# Minibinder swaps against an Mrr domain protein

The target is a type IV restriction endonuclease Mrr domain-containing protein from Bdellovibrionota, possibly a single domain of it. Its site combines a partly hydrophobic patch of strands and helices with charged residues around the edge. The starting binder laid two helices across this surface in a 64-residue chain.

Target sequence: MSSLVKKFVTSCTLTFKAFEHEVIISKNQSNMWNFMAVNKRKDKVYAVYCAPRLASAKALVKVAMKKVPPDARLVVVTSEFTIEEKMQAEQDGYTLVTLSLLSKYGTEMLDLRQRDGEEVSNLLSA

Starting binder: MRRRDRRRRRRFRRRLRRAVFAFIELFEILLEESSYMSDREAEAIEDVMVQLWKRIRRLRRRLR

The predicted pose of the binder on its target:
Amino acid sequence: MSSLVKKFVTSCTLTFKAFEHEVIISKNQSNMWNFMAVNKRKDKVYAVYCAPRLASAKALVKVAMKKVPPDARLVVVTSEFTIEEKMQAEQDGYTLVTLSLLSKYGTEMLDLRQRDGEEVSNLLSA
Amino acid sequence: MRRRDRRRRRRFRRRLRRAVFAFIELFEILLEESSYMSDREAEAIEDVMVQLWKRIRRLRRRLR
């Protein structure tokens, strides 16, 4: 895995953590996604596939769709996508999002949690 | 800490909690529904998230 791809995956994991998800790194090497994200408060589970260049990963995304657990939703995170790629995601039933949207607020949200400690933690408990 | 400061900080913390909850809820909506949204609908949600984040930053500064 290239350093650019590693940085992309790391940024995605931090963003999901910032948005109240537990990130679970897969131990199963046959999985086609990079991590699972679990939001226990909302009872939502995501399999997150990080594809910086979606055009290069289309076949792998199809394989990921076949392997994703039925109680999880596949989320494909990419740097950019076309209208055709968005239509394909809708037809196949997975979420397609860009990293810039996800990461724009993730770093600041994590910083907020770390600096404010108890106050932020209490605010997120509902 | 004085009683006046405690009441003011409690009010700001409540507002901050509500803004953060809304912000996280909108993120989850994008994860669940963005592939079913028009570009215009997704942009509207993003615009709301921008405004909430500005409010969160203002509230955070007041709690320091």

All structures and effects on binding described here were predicted by computer, not measured. Each mutant was compared with the parent, meaning the best design up to that point.

## 1. Val50Ile

Predicted binding was unchanged, so the parent stayed. In the binder's second helix, valine and isoleucine alike only grazed target Tyr105, suggesting that the extra carbon found little to grip.

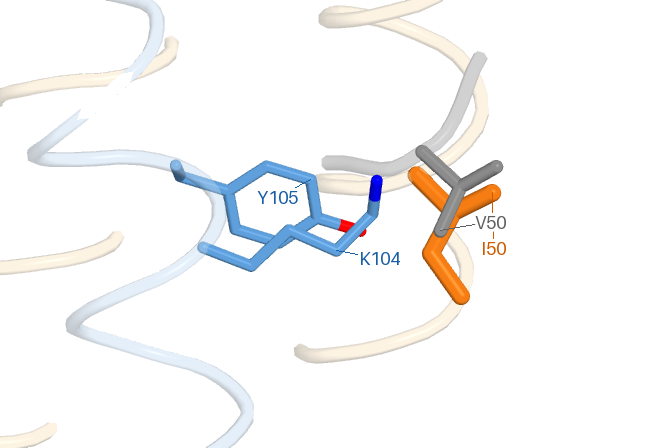
Val50Ile near target Lys104 and Tyr105, with the old side chain gray, the new one orange and target residues blue. Only one of the repeated predictions is pictured each time, with dashes for its possible hydrogen bonds; some don't hold up in repeat predictions, and the text doesn't count them.

## 2. Phe21Ala

This swap reduced predicted binding and was dropped. Phe21, in the binder's first helix, had rested against target Leu124. The mutant could not be placed reliably, but removing the ring plausibly cost hydrophobic contact.

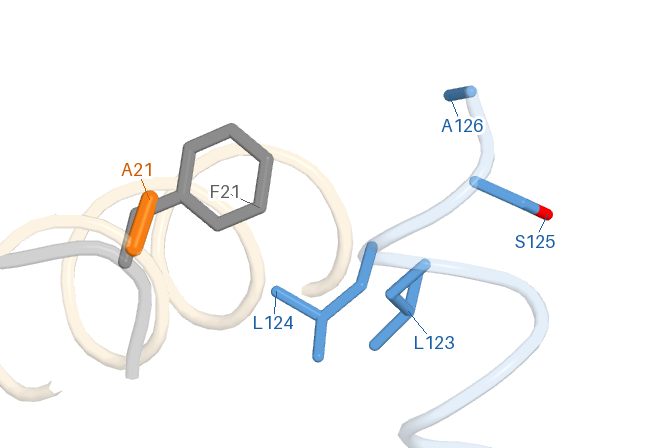
Phe21Ala beside target Leu123, Leu124, Ser125 and Ala126.

## 3. Leu31Val

Predicted binding fell, and leucine was retained. From the first helix, binder Leu31 had nestled among target Phe16, Tyr46 and Val75, its backbone hydrogen-bonded to target Thr95. The mutant's position was uncertain; valine may have been too short to fill this pocket.

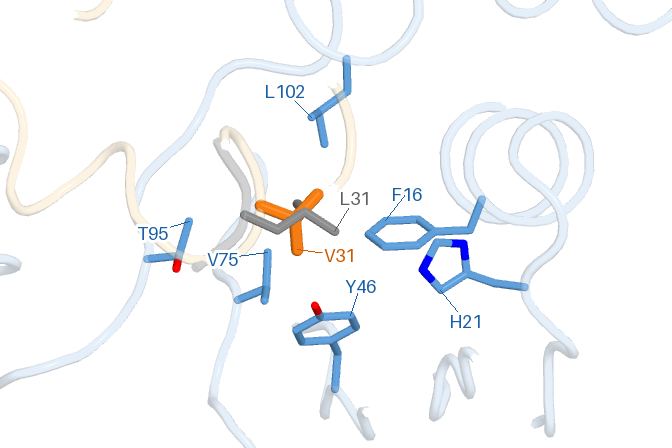
Leu31Val among target Phe16, Tyr46, Val75 and Leu102.

## 4. Met49Leu

The mutant was set aside with reduced predicted binding. Met49, on the binder's second helix, had only brushed target Phe19 and Tyr105. Such light contact did not explain the loss, and the mutant gave no dependable complex to inspect.

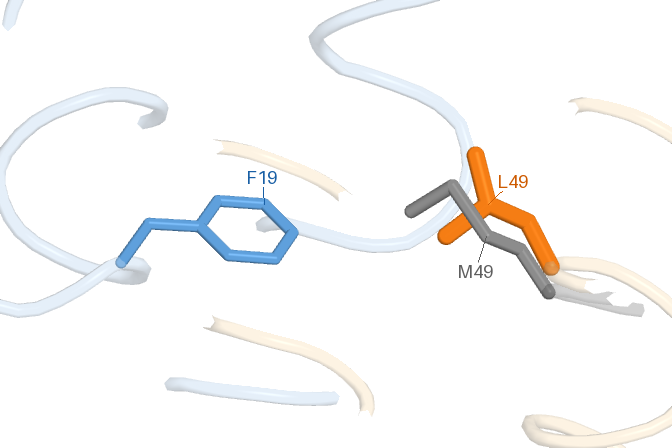
Met49Leu near target Phe19.

## 5. Val20Ala/Tyr36Phe/Trp53Gln

Together these swaps reduced predicted binding, and the parent stood. Binder Val20 had leaned on target Leu124, while binder Tyr36 skimmed target Arg73. Binder Trp53 had covered target Tyr105, Glu108 and Met109 and hydrogen-bonded to Glu108. Losing that broad ring was a plausible cause, but the mutant's placement was unreliable and no swap was isolated.

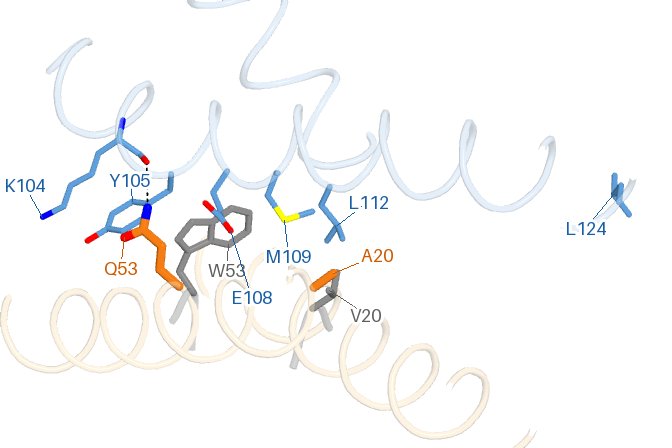
Trp53Gln and Val20Ala with target Tyr105, Glu108, Met109 and Leu124.

## 6. Phe27Pro/Leu31Tyr/Met37Lys

Predicted binding was sharply reduced, and all three swaps were discarded. Binder Phe27 had lain against target Phe19, His21 and Leu102, next to the pocket holding binder Leu31. Met37, in the binder's loop, had scarcely reached target Lys86. No trustworthy complex emerged. Proline could have distorted the helix, tyrosine crowded the pocket, or lysine repelled target Lys86.

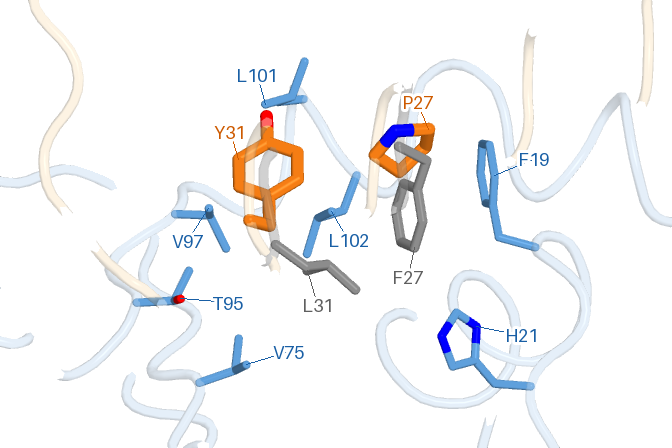
Leu31Tyr and Phe27Pro, with the mutant laid onto the parent's pose, near target Phe19, His21, Val75 and Leu102.

## 7. Glu25Ala

Alanine here reduced predicted binding and was not kept. Glu25, in the binder's first helix, had formed a salt bridge with target Lys42. Although the mutant's placement was doubtful, alanine cannot make that pairing, which probably accounted for the loss.

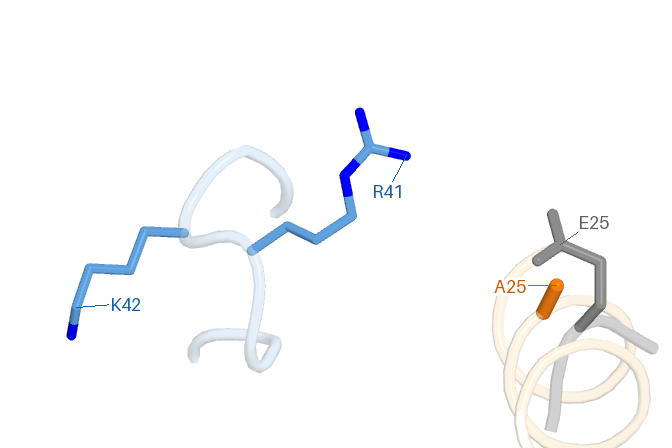
Glu25Ala beside target Arg41 and Lys42.

## 8. Phe23Gln/Leu31Ile/Glu32Asp

Predicted binding improved, and this mutant became the parent. All three swaps lay in the first helix. Binder Ile31 kept leucine's contacts and also reached target Leu102. Binder Asp32 preserved the hydrogen bond to target Tyr46 and made salt bridges with target Lys44 and Arg73, which the longer glutamate had not.

Binder Gln23 gave up phenylalanine's packing against target Phe19, Tyr105 and Met109, merely grazing Phe19. Better pocket fit and charge pairing may have outweighed that loss, though the contributions could not be separated.

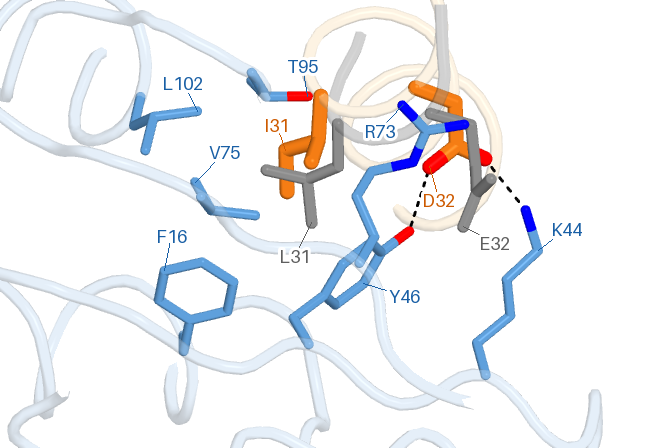
Leu31Ile and Glu32Asp with target Phe16, Lys44, Tyr46, Arg73 and Leu102.

## 9. Arg9Lys/Ile31Phe/Arg57Val

This combination greatly reduced predicted binding and was rejected. Binder Arg9 had had no persistent partner, binder Ile31 had filled the hydrophobic pocket, and binder Arg57 had paired with target Glu108. An oversized ring in the pocket was a reasonable suspect, but simultaneous swaps and an uncertain complex left the cause open.

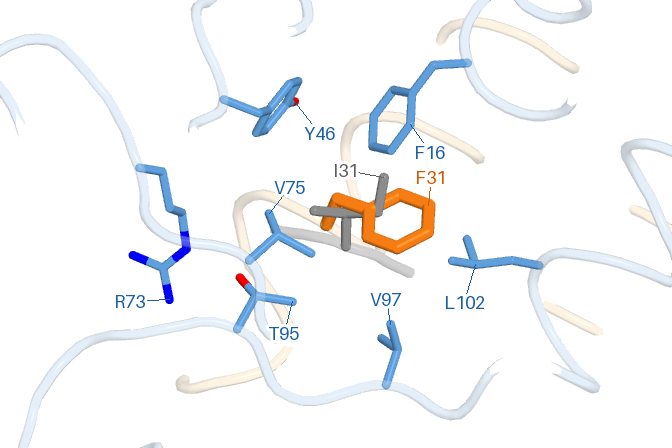
Ile31Phe among target Phe16, Tyr46, Val75 and Leu102.

## 10. Asp39Glu

Predicted binding was essentially unchanged, and aspartate stayed. Neither acid, at the start of the binder's second helix, held a lasting contact with the target. Binder Arg60 and Arg64 no longer sat close to the like-charged target Arg115, but this brought no evident benefit.

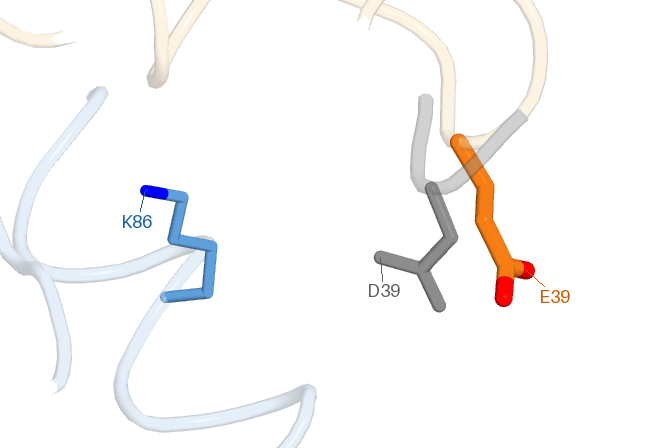
Asp39Glu near target Lys86.

## 11. Arg17Tyr

The swap reduced predicted binding, leaving the parent in place. On the binder's first helix, tyrosine kept arginine's contact with target Leu123 and added target Val120, while binder Leu16 lost its hold on Leu123. The ring may simply have traded one contact for another; the contacts did not clearly explain the decline.

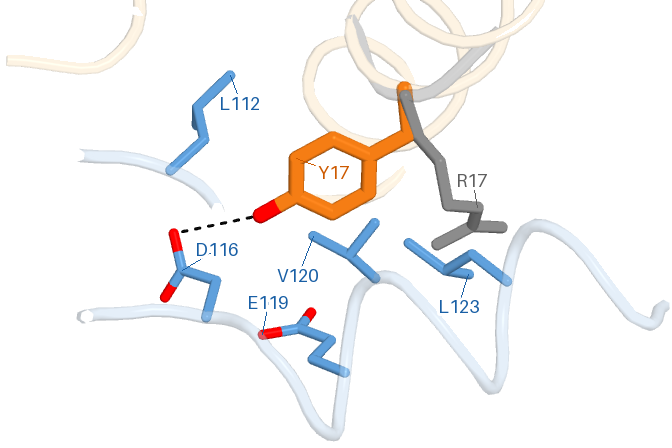
Arg17Tyr, with the old binder laid onto the new pose, near target Glu119, Val120 and Leu123.

## 12. Val50Asp

Predicted binding improved, and Asp50 was carried forward. In this parent, binder Val50 had packed against target Tyr105; aspartate instead formed a salt bridge with target Lys104. Since isoleucine had made no difference earlier, this position appeared to benefit more from complementary charge than from added hydrophobic bulk.

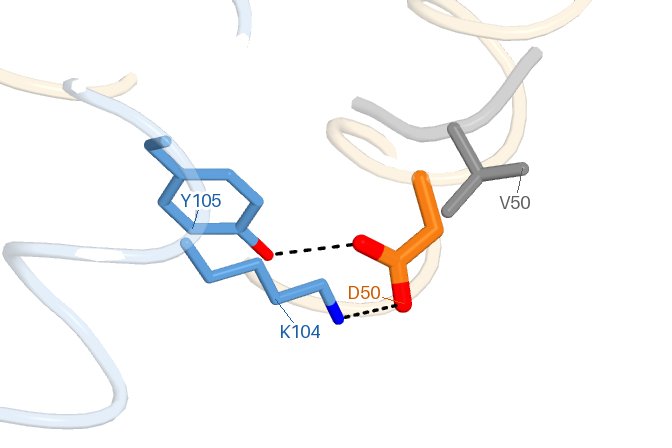
Val50Asp beside target Lys104 and Tyr105.

## 13. Ile31Tyr

A large reduction in predicted binding ruled this mutant out. Binder Tyr31 kept the contacts with target Phe16 and Tyr46, reached target Val75 and hydrogen-bonded to target His21. However, binder Phe27 lost its packing on target Phe16 and His21, and binder Glu28 lost its hydrogen bond to His21. The bulky ring apparently gained contacts at its neighbors' expense.

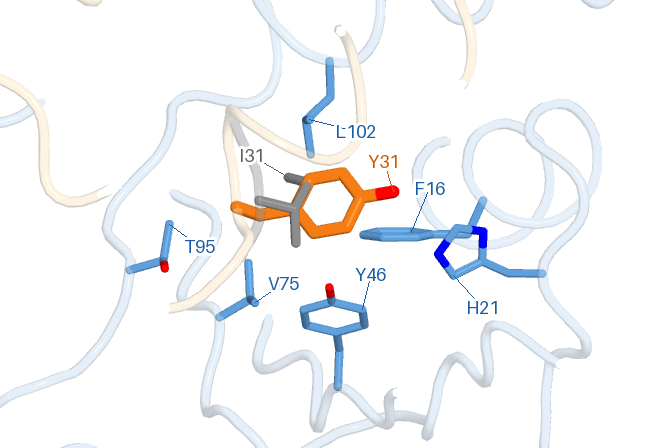
Ile31Tyr among target Phe16, His21, Tyr46 and Val75.

## 14. Arg17Val/Phe21His/Glu28Thr

These swaps reduced predicted binding and were not adopted. Binder Val17 still touched target Leu123, and binder His21 still met target Leu124. The clearest change was at binder position 28: glutamate had hydrogen-bonded to target His21, Asn39 and Tyr46, whereas threonine only rested on target Lys44. Losing that network may have mattered most, though this swap was not tested alone.

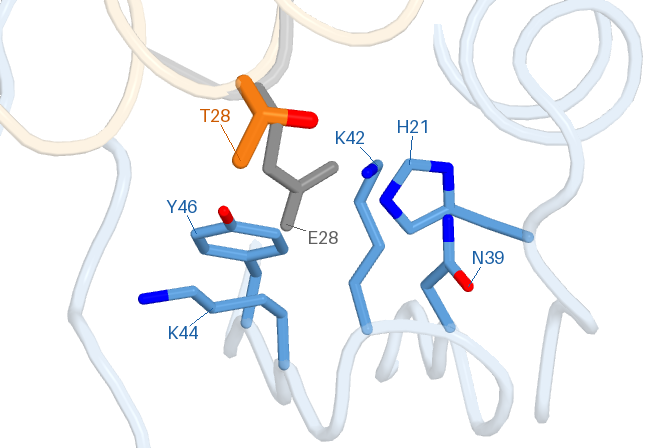
Glu28Thr with target His21, Asn39, Lys44 and Tyr46.

## 15. Ile31Met

Predicted binding was reduced, so isoleucine remained. Binder Met31 retained the contacts with target Phe16 and Tyr46 and reached target Leu102, but binder Glu28 came away from Tyr46. Together with the earlier swaps, this suggested a pocket suited to a branched side chain of leucine or isoleucine size.

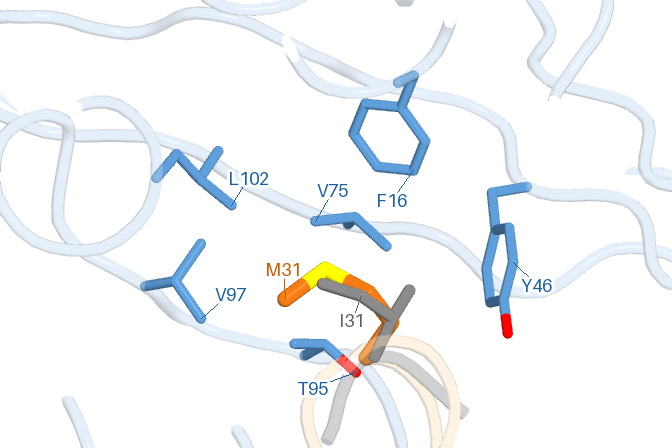
Ile31Met among target Phe16, Tyr46, Val75 and Leu102.

## 16. Arg57Gln

With improved predicted binding, this mutant became the parent. Arg57, in the binder's second helix, had formed a salt bridge with target Glu108, while glutamine had no regular partner. Elsewhere, binder Gln23 and Ile24 gained packing on target Met109, and binder Phe21 on target Arg41. The binder may have settled differently, but the local contacts did not explain the gain.

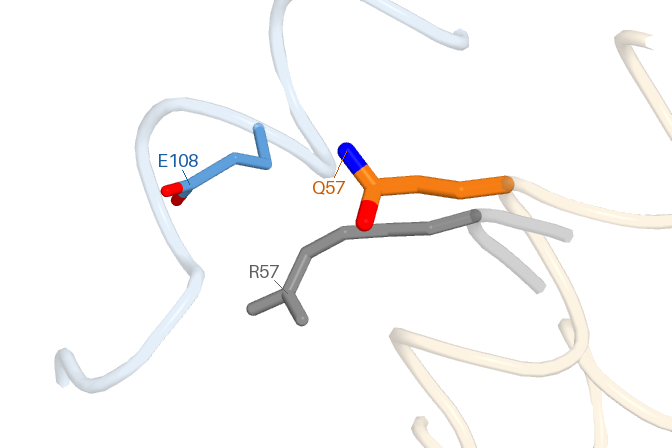
Arg57Gln near target Glu108.

## 17. Val20Ala/Met49Gln/Trp53His

Predicted binding improved, and all three swaps were kept. Binder Ala20, like valine, only skimmed target Met109 and Leu112, and binder Gln49 preserved methionine's packing on target Lys104 and Tyr105. Binder His53 stayed against target Tyr105 and Glu108 and made a hydrogen bond to Glu108 that tryptophan lacked in this parent.

Binder Leu16 also gained contact with target Leu112, and binder Ile56 with target Glu108. Smaller side chains may have allowed a closer fit, but no single swap could be credited.

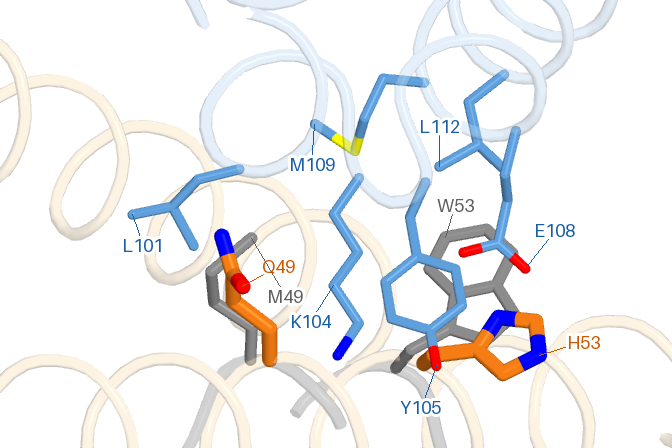
Trp53His and Met49Gln with target Lys104, Tyr105 and Glu108.

## 18. Phe27Met

The swap strongly reduced predicted binding, and phenylalanine was retained. Binder Phe27 had packed against target Phe16, Phe19, His21 and Leu102; methionine kept only Phe19 and Leu102. Binder Leu30 and Ile31 also lost packing. A flat, rigid ring probably fitted this aromatic cluster, and supported its neighbors, in a way that a flexible chain could not.

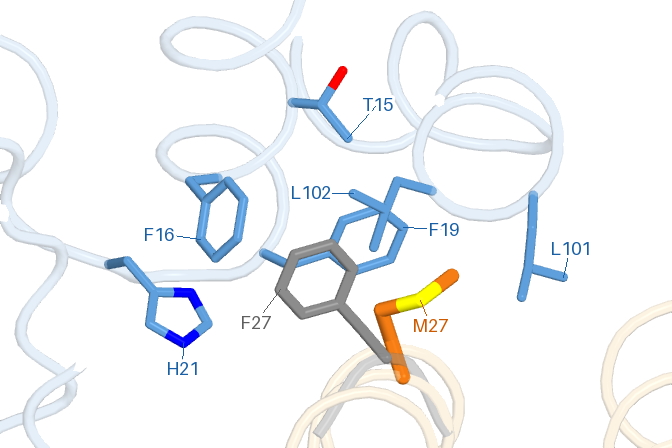
Phe27Met among target Phe16, Phe19, His21 and Leu102.

## The best design and what the predictions favor

The best design was mutant 17, carrying Val20Ala/Phe23Gln/Leu31Ile/Glu32Asp/Met49Gln/Val50Asp/Trp53His/Arg57Gln. Its predicted binding was greatly improved over the start, and its interface was modelled with confidence.

Final binder: MRRRDRRRRRRFRRRLRRAAFAQIELFEILIDESSYMSDREAEAIEDVQDQLHKRIQRLRRRLR

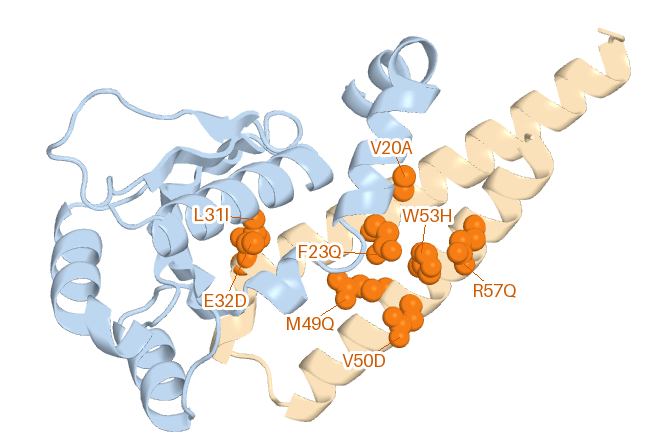
The final complex, with the target pale blue, the binder pale orange and side chains that differ from the start as orange spheres.

The predictions favored a closely fitted hydrophobic core on the binder's first helix. Position 27 needed its phenylalanine ring against target Phe16, Phe19, His21 and Leu102. Position 31 suited isoleucine or leucine in the pocket by target Tyr46 and Val75. Phenylalanine was also preferred to alanine at binder position 21, and arginine to tyrosine at 17.

Around that core, the favored designs set acids against the target's basic and polar groups. Binder Glu25 paired with target Lys42, and binder Asp50 with target Lys104, each supported by a single swap. Binder Glu28 bonded to target His21, Asn39 and Tyr46, and binder Asp32 to target Lys44 and Arg73, though these were tested only in combinations. On the second helix, glutamine was preferred to arginine at 57, while Gln49 and His53 suited the surface around target Tyr105 as part of a group.

The predictions argued against shrinking binder position 31 to valine or giving it methionine or an aromatic ring, and against removing the ring at 27, the acid at 25, or methionine at 49 in favor of leucine. Above all, they disfavored new contacts in the pocket that came at the cost of those made by binder Phe27 and Glu28.